Biochemist: The target is an arachnid tyrosyl-DNA phosphodiesterase 2-like protein, or perhaps one domain of it, and the binder is an antibody Fv.

Target: MFILTAHLESTAEFSDVRKEQLRKCFRNIAKIPQDVAVLFSGDLNLRDKELDEIGGIPGGIVDVWAEQGSRPEARYTWDMTRNDNLLWDSKFKPKCRFDRMYYRKSSSQDTQLRPTYFGLIGIERLLPHRCFPSDHWGLYAHFKLT

Starting Fv: VH: QVQLVQSGAEVKKPGSSVKVSCKASGGSLSRGILSWVRQAPGQGLEWMGSILVFFKMTNYAQKFQGRVTITADESTSTAYMELSSLRSEDTAVYYCARRFRSYLDHWGQGTLVTVSS VL: DIQMTQSPSSVSASVGDRVTITCRASQGDSSYLNWYQQKPGKAPKLLIYAGDPRPSGVPSRFSGSGSGTDFTLTISSLQPEDFATYYCQQGKKRLTFGQGTKVEIK

The two are predicted to dock like this:
């Protein structure tokens, strides 16, 4: 299995650069032999509209959050309504799904890794200071060998 | 480890404007809140305003509303504070500082701005 | 905005003395009450946050306490390096500082 990670350009003004970076990531995945499973995860700073603009997720690749039921409690990885490491005086508190996990299964029929769970980690406060480990939640997934 | 490095000292005339820069190194500015605090000679600390860099949302202290503009350029990891219609009482050291929760955990070295005729 | 009144404005003390600095907020919330130390020509340094906890590297002789609108910074045994100006700060949303307390050698 190949594991890839990336941290893409962050702001709205760099949308075109971020889209091109993501295209390159998907092209690199396509170069990996189809009988090799691929896990691609990172802080992509991705907006859903930008994904649509590059043609969506390539065939054979799934969004693990979506594959595991698009659970609302596991959706936003950067969330000012839950994470007070950033305090801001505004009625609007941004929530964003910047961190994503994409999976391409092996074409081999005899050995398969299948996602069975997706969730968030780092959502508990650290003692003694009662802050969170990051301004992002971590991604957590279980896979089963079948 | 984030370090905040500010632009050098400036001497300004009353009625003009000043723009102080604050560059982050050894880390990213893009996900944080950056605050500007000033200190007149022999005086206390005074919060001027803050920017939530990723969304470019700003909050200003009422005293400075209309005179202060805080901006950020993520491509250079640099924030700016511009104070207009300068008066002699604006003579101060101006600090940028990174906000975490309710407090300021990393401070720039300060920039002396002197307003004199 | 929350008003912060700090007292005394200065204190003259000897090494080994117990020093107490008081901060009164117009609205009380210890979760957002912080203390800073500033030495001449230097940027302020965080000393106490959220009313009581100390950042890593801050000596245990510094402690914070308080309830309601009244908050206290205590230096249990003053050391030579503690001669500085101390500020309280409220940061629920906007940031407000006390006017400062200068701790000087007697």

Where is the site?

Structural biologist: It lies on the target's loops, around Ser10, Asn45, the stretch from Trp78 to Phe98, and His129 to His136. Numbering is sequential along each chain, not by an antibody scheme, and residues without a heavy or light label are the target's. All structures and binding outcomes here are computed predictions, not assay measurements.

Biochemist: With the starting Fv as the template, is predicted binding impaired by heavy R31K?

Structural biologist: No, it's preserved, and the template stays. In CDR-H1, lysine reproduces arginine's salt bridge to Asp43, hydrogen bonds to Asn45 and His136, and packing against His136. Either long, positive side chain seems to serve.

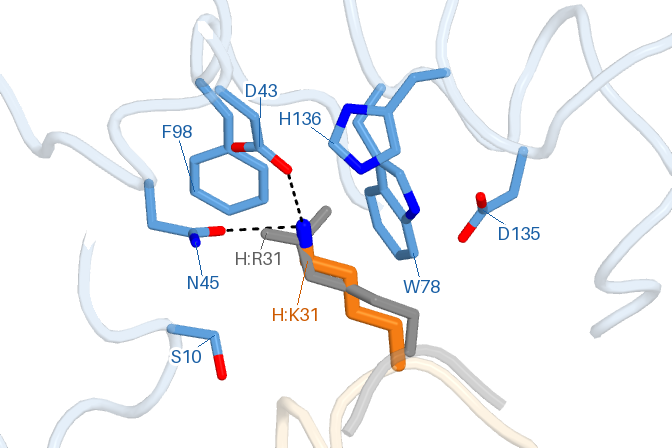
Heavy R31K near target Asp43, Asn45 and His136, with the old side chain gray, the new one orange and the target's residues blue. Dashes in these pictures mark polar contacts in a single prediction; the text counts only contacts that most of the models share.

Biochemist: Judge the heavy R101E variant: does modelled binding drop?

Structural biologist: Yes, steeply. Heavy Arg101, in CDR-H3, packs against Asn85 and Cys131 and hydrogen-bonds to the backbones of Asn85 and His129. Glutamate yields no reliable bound structure. Plausibly, a carboxylate is a poor partner for backbone carbonyls.

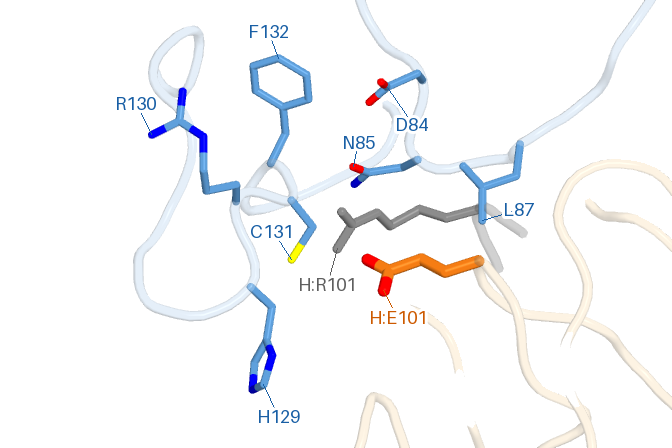
Heavy R101E near target Asn85, His129 and Cys131.

Biochemist: Does heavy S50G make the predicted association less stable?

Structural biologist: No, stability is about the same. This CDR-H2 serine rests against Trp88, which glycine only grazes, so that contact apparently matters little. The template keeps serine.

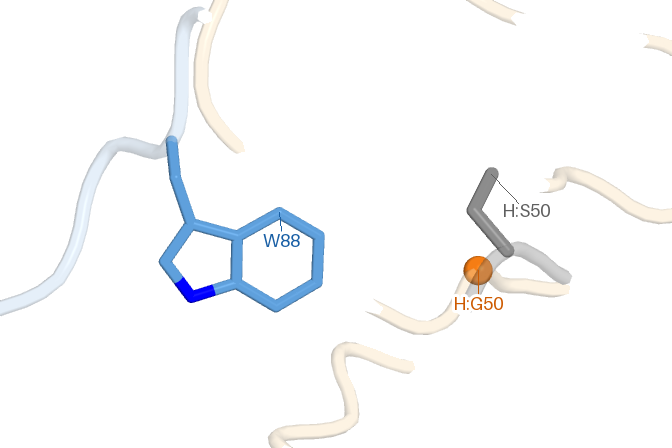
Heavy S50G beside target Trp88.

Biochemist: Would heavy L52H with light Y32W likely compromise the Fv's hold?

Structural biologist: Yes, severely, by prediction. Heavy Leu52 of CDR-H2 lies against Met80 and Trp88, and light Tyr32 of CDR-L1 against Leu87. The variant has no dependable placement. Polar histidine may suit that greasy patch poorly, or tryptophan may crowd Leu87.

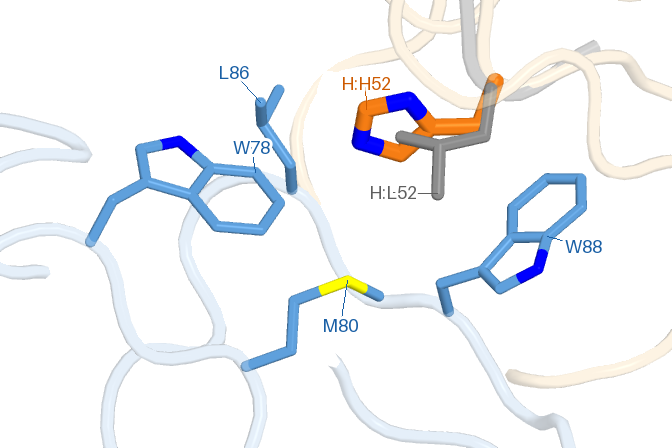
Heavy L52H near target Met80 and Trp88.

Biochemist: Is heavy L52H with heavy F100Q expected to enhance or reduce affinity?

Structural biologist: It's expected to reduce it greatly, again leaving the binding mode uncertain. Besides losing the leucine, this variant gives up heavy Phe100, the CDR-H3 ring against Asn85 and Cys131. Both mutations make a hydrophobic contact polar, and either could be responsible.

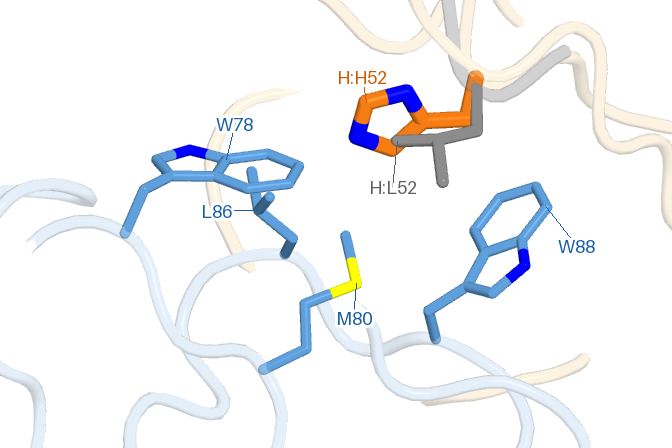
Heavy L52H amid target Trp78, Met80, Leu86 and Trp88.

Biochemist: Is it correct that heavy R101L is predicted to outperform the template?

Structural biologist: No, it underperforms. Leucine still meets Asn85 and Cys131, but arginine's hydrogen bonds disappear. Heavy Phe100 also loses its packing and light Tyr49 its hydrogen bond to His129, while heavy Leu52 gains Leu86 and light Pro53 gains His129. Hydrophobic bulk alone seems an incomplete substitute for arginine.

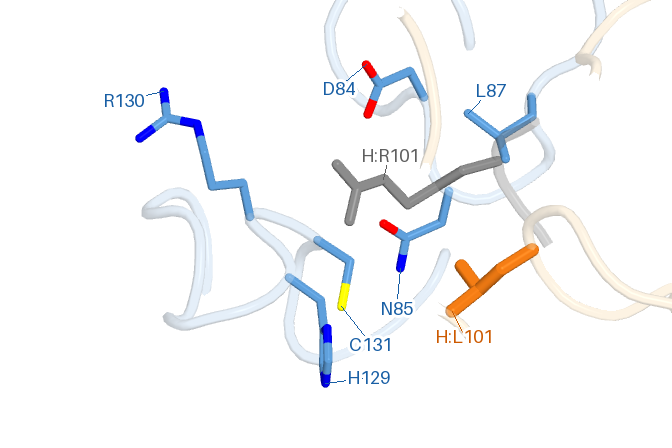
Heavy R101L near target Asn85, His129 and Cys131.

Biochemist: Is modelled binding impaired by heavy L52V with heavy N59Y?

Structural biologist: Yes, badly, and no convincing complex emerges. Both original CDR-H2 residues contact Trp88. Valine may be too short to reach it and Met80, or tyrosine too large to fit alongside.

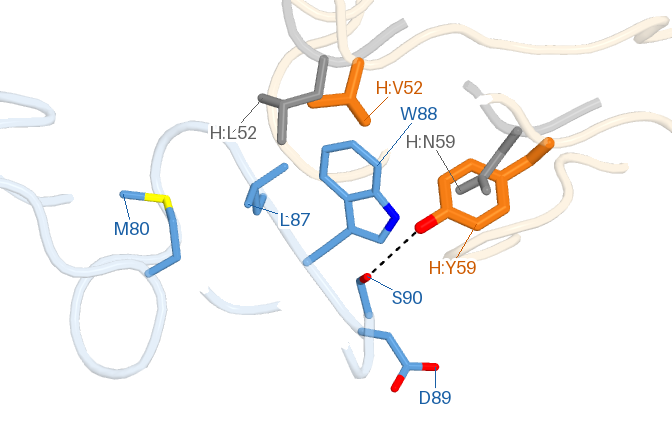
Heavy L52V and N59Y near target Met80 and Trp88.

Biochemist: Judge heavy M57N: does predicted binding drop?

Structural biologist: No, it climbs, making this the new template. The CDR-H2 methionine simply packs against Trp88 and Phe92. Asparagine keeps the Phe92 contact and hydrogen-bonds to Trp88, while heavy Leu52 and Phe55 now reach Phe92 too. The smaller, polar side chain probably adds a directional bond while letting its neighbours close in.

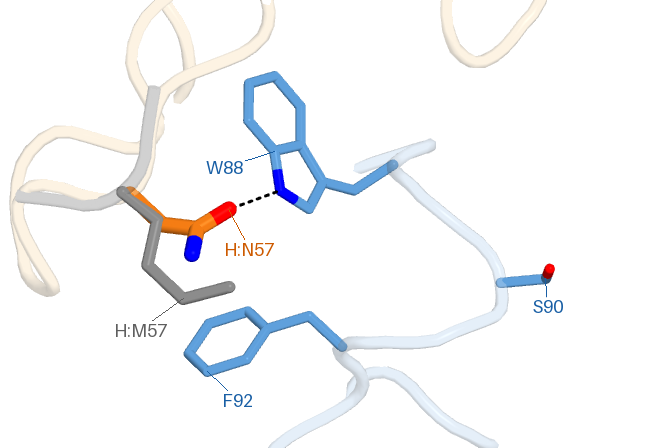
Heavy M57N beside target Trp88 and Phe92.

Biochemist: Does heavy F100E make the computed association less stable?

Structural biologist: Yes, it does. The ring covers Asn85 and Cys131, whereas glutamate finds no lasting partner. Heavy Arg101 and light Tyr49 also lose their hydrogen bonds to His129, suggesting that the ring helps position nearby residues.

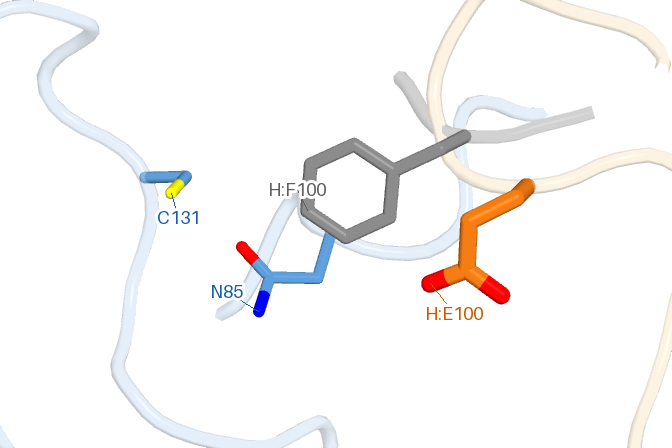
Heavy F100E near target Asn85 and Cys131.

Biochemist: Would heavy R99L with heavy F100T likely compromise the hold?

Structural biologist: Yes, the predicted loss is large. In CDR-H3, leucine cannot replace heavy Arg99's hydrogen bond to the Leu87 backbone, and threonine merely brushes Asn85, leaving Cys131. Heavy Arg101 loses its bond to His129 as well. Heavy Arg31 gains contact with Trp78, apparently too little to compensate.

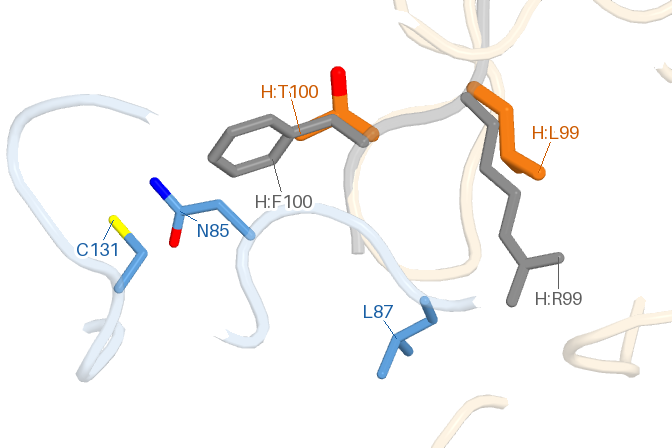
Heavy R99L and F100T near target Asn85, Leu87 and Cys131.

Biochemist: Is heavy R31K with light Y49F expected to enhance or reduce affinity?

Structural biologist: It's expected to enhance it, so both mutations enter the template. Lysine keeps the bonds to Asp43, Asn45 and His136, drops one that arginine makes to His7 in the outgoing template, and adds packing against Trp78 and Phe98. Light Phe49, in the framework, stays against His129 without tyrosine's hydrogen bond, so the hydroxyl looks dispensable. Heavy R31K alone is neutral in the starting Fv, but the background differs, so the credit remains uncertain.

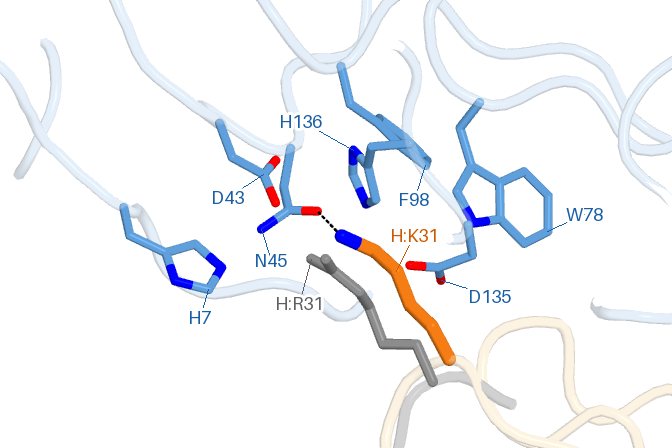
Heavy R31K among target Asp43, Asn45, Trp78, Phe98 and His136.

Biochemist: Is the variant with heavy N57Q, F100Q and R101F plus light P55L predicted to outperform that template?

Structural biologist: No, it falls far short. Heavy Gln57 touches Trp88 and Phe92 without hydrogen bonding, heavy Gln100 disengages, and heavy Phe101 retains arginine's packing but not its bonds. Light 55, in CDR-L2, makes no persistent contact either way. Heavy Leu52 leaves Phe92, and light Lys93 loses a salt bridge to Asp89. New hydrogen bonds, from heavy Ser30 to Ser10 and light Tyr32 to His129, evidently don't offset the combined losses.

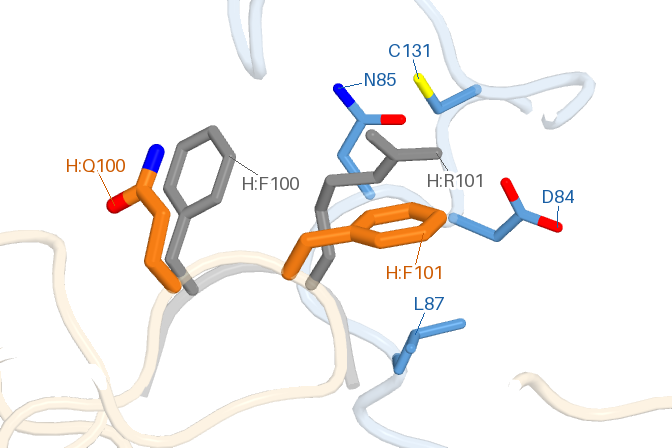
Heavy F100Q and R101F near target Asn85 and Cys131, with the old binder laid onto the new pose.

Biochemist: Is predicted binding impaired by heavy G32S, N57H and R99Q with light R54L?

Structural biologist: No, it's preserved, and the template is unchanged. Heavy His57 hydrogen-bonds to Trp88 and meets Phe92, as asparagine does. Heavy Gln99 loses the Leu87 backbone bond, so that bond seems expendable here, though new packing of light Pro53 against Pro128 and His129 may compensate. Heavy 32 and light 54 only skim Leu86 and His129, respectively, before and after.

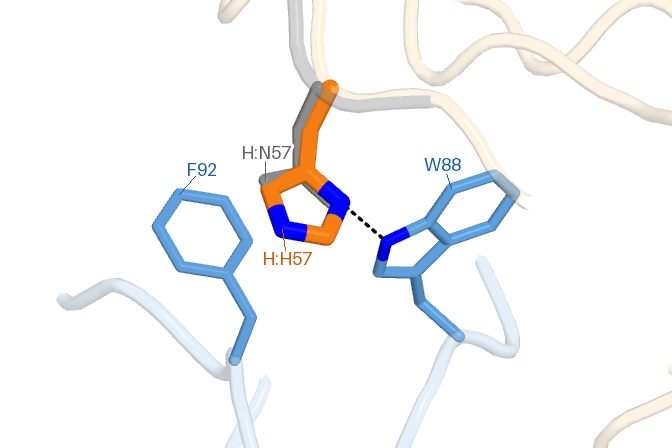
Heavy N57H beside target Trp88 and Phe92.

Biochemist: Judge heavy F100E with light P53L: does modelled binding drop?

Structural biologist: Yes, it drops. In CDR-L2, leucine settles against His129, which proline hardly reaches. But glutamate gives up the ring's packing on Asn85 and Cys131, and heavy Arg99 and light Lys92 lose their contacts with Leu87. Heavy F100E is unfavorable alone, making it the likelier cause.

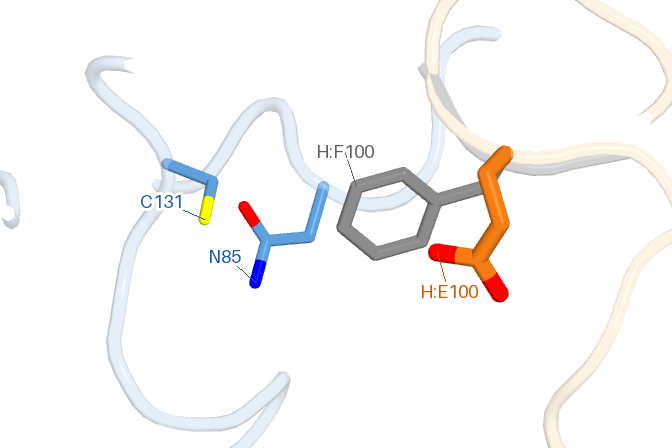
Heavy F100E beside target Asn85 and Cys131.

Biochemist: Do heavy K31D, I33K and R99F with light F49S make the predicted association less stable?

Structural biologist: Yes, much less, with no trustworthy bound arrangement. Aspartate would face Asp43 with a like charge, and lysine would put a charge where heavy Ile33 meets Leu86 and Trp88. The side chains that bond to the Leu87 backbone and cover His129 are replaced too. Any of these could contribute.

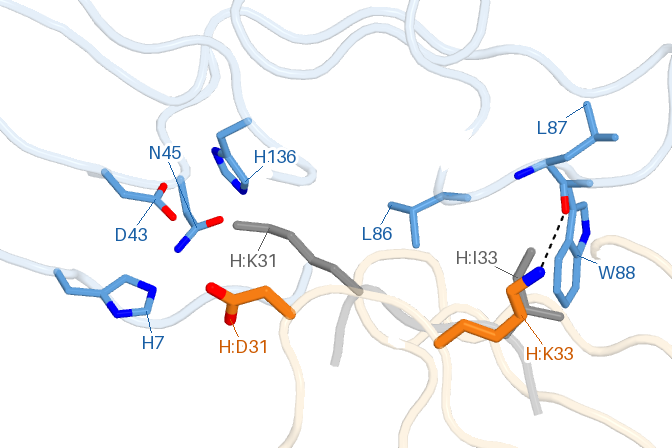
Heavy K31D and I33K near target Asp43, Leu86 and Trp88.

Biochemist: Would heavy K31R, G32Y and F54M with light P53L likely compromise the hold?

Structural biologist: Unlikely; it's predicted to tighten, and all four are carried forward. Heavy Arg31 trades lysine's partners around Asp43 for a salt bridge to Asp135 and a hydrogen bond to Ser134. In CDR-H2, heavy Met54 keeps Ser10 and Phe98 while exchanging Arg47 for Thr11. Light Leu53 packs against His129, the light Arg54 backbone hydrogen-bonds to it, and heavy Ser30 bonds to Ser10. Heavy Tyr32 has no stable target contact, so contacts don't explain its role. The gain can't be assigned to any one mutation.

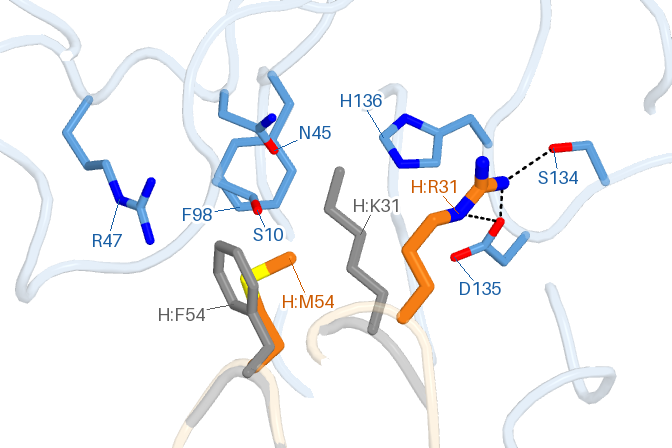
Heavy K31R and F54M near target Ser10, Phe98, Ser134 and Asp135.

Biochemist: Which design is best overall?

Structural biologist: That last variant, predicted to bind far better than the start, with a confidently modelled interface. It carries heavy G32Y, F54M and M57N and light Y49F and P53L, with heavy 31 back at arginine.

Final Fv: VH: QVQLVQSGAEVKKPGSSVKVSCKASGGSLSRYILSWVRQAPGQGLEWMGSILVMFKNTNYAQKFQGRVTITADESTSTAYMELSSLRSEDTAVYYCARRFRSYLDHWGQGTLVTVSS VL: DIQMTQSPSSVSASVGDRVTITCRASQGDSSYLNWYQQKPGKAPKLLIFAGDLRPSGVPSRFSGSGSGTDFTLTISSLQPEDFATYYCQQGKKRLTFGQGTKVEIK

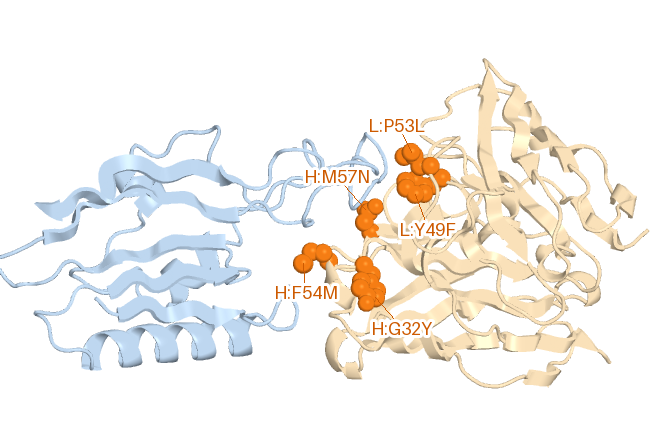
The final complex, with the target pale blue, the binder pale orange and side chains that differ from the start as orange spheres.

Biochemist: So what does this target want from a binder?

Structural biologist: The predictions favor hydrophobic side chains at heavy 33, 52 and 55 over the patch formed by Trp78, Met80, Leu86, Trp88 and Phe92. Beside them, heavy 57 does well with asparagine, or apparently histidine, hydrogen-bonding to Trp88. In CDR-H3, they favor heavy Phe100 against Asn85 and Cys131, and heavy Arg101 bonding to the target's backbone. Heavy 31 suits arginine or lysine, reaching Asp43 or Asp135. The best design also covers His129 with nonpolar light Phe49 and Leu53, though neither mutation is tested alone.

They argue against glutamate at heavy 100 or 101, and against giving up heavy Arg101's hydrogen bonds for hydrophobic bulk. Replacing heavy Leu52, making heavy 31 acidic or charging heavy 33 also looks risky, although that evidence comes only from combined mutations.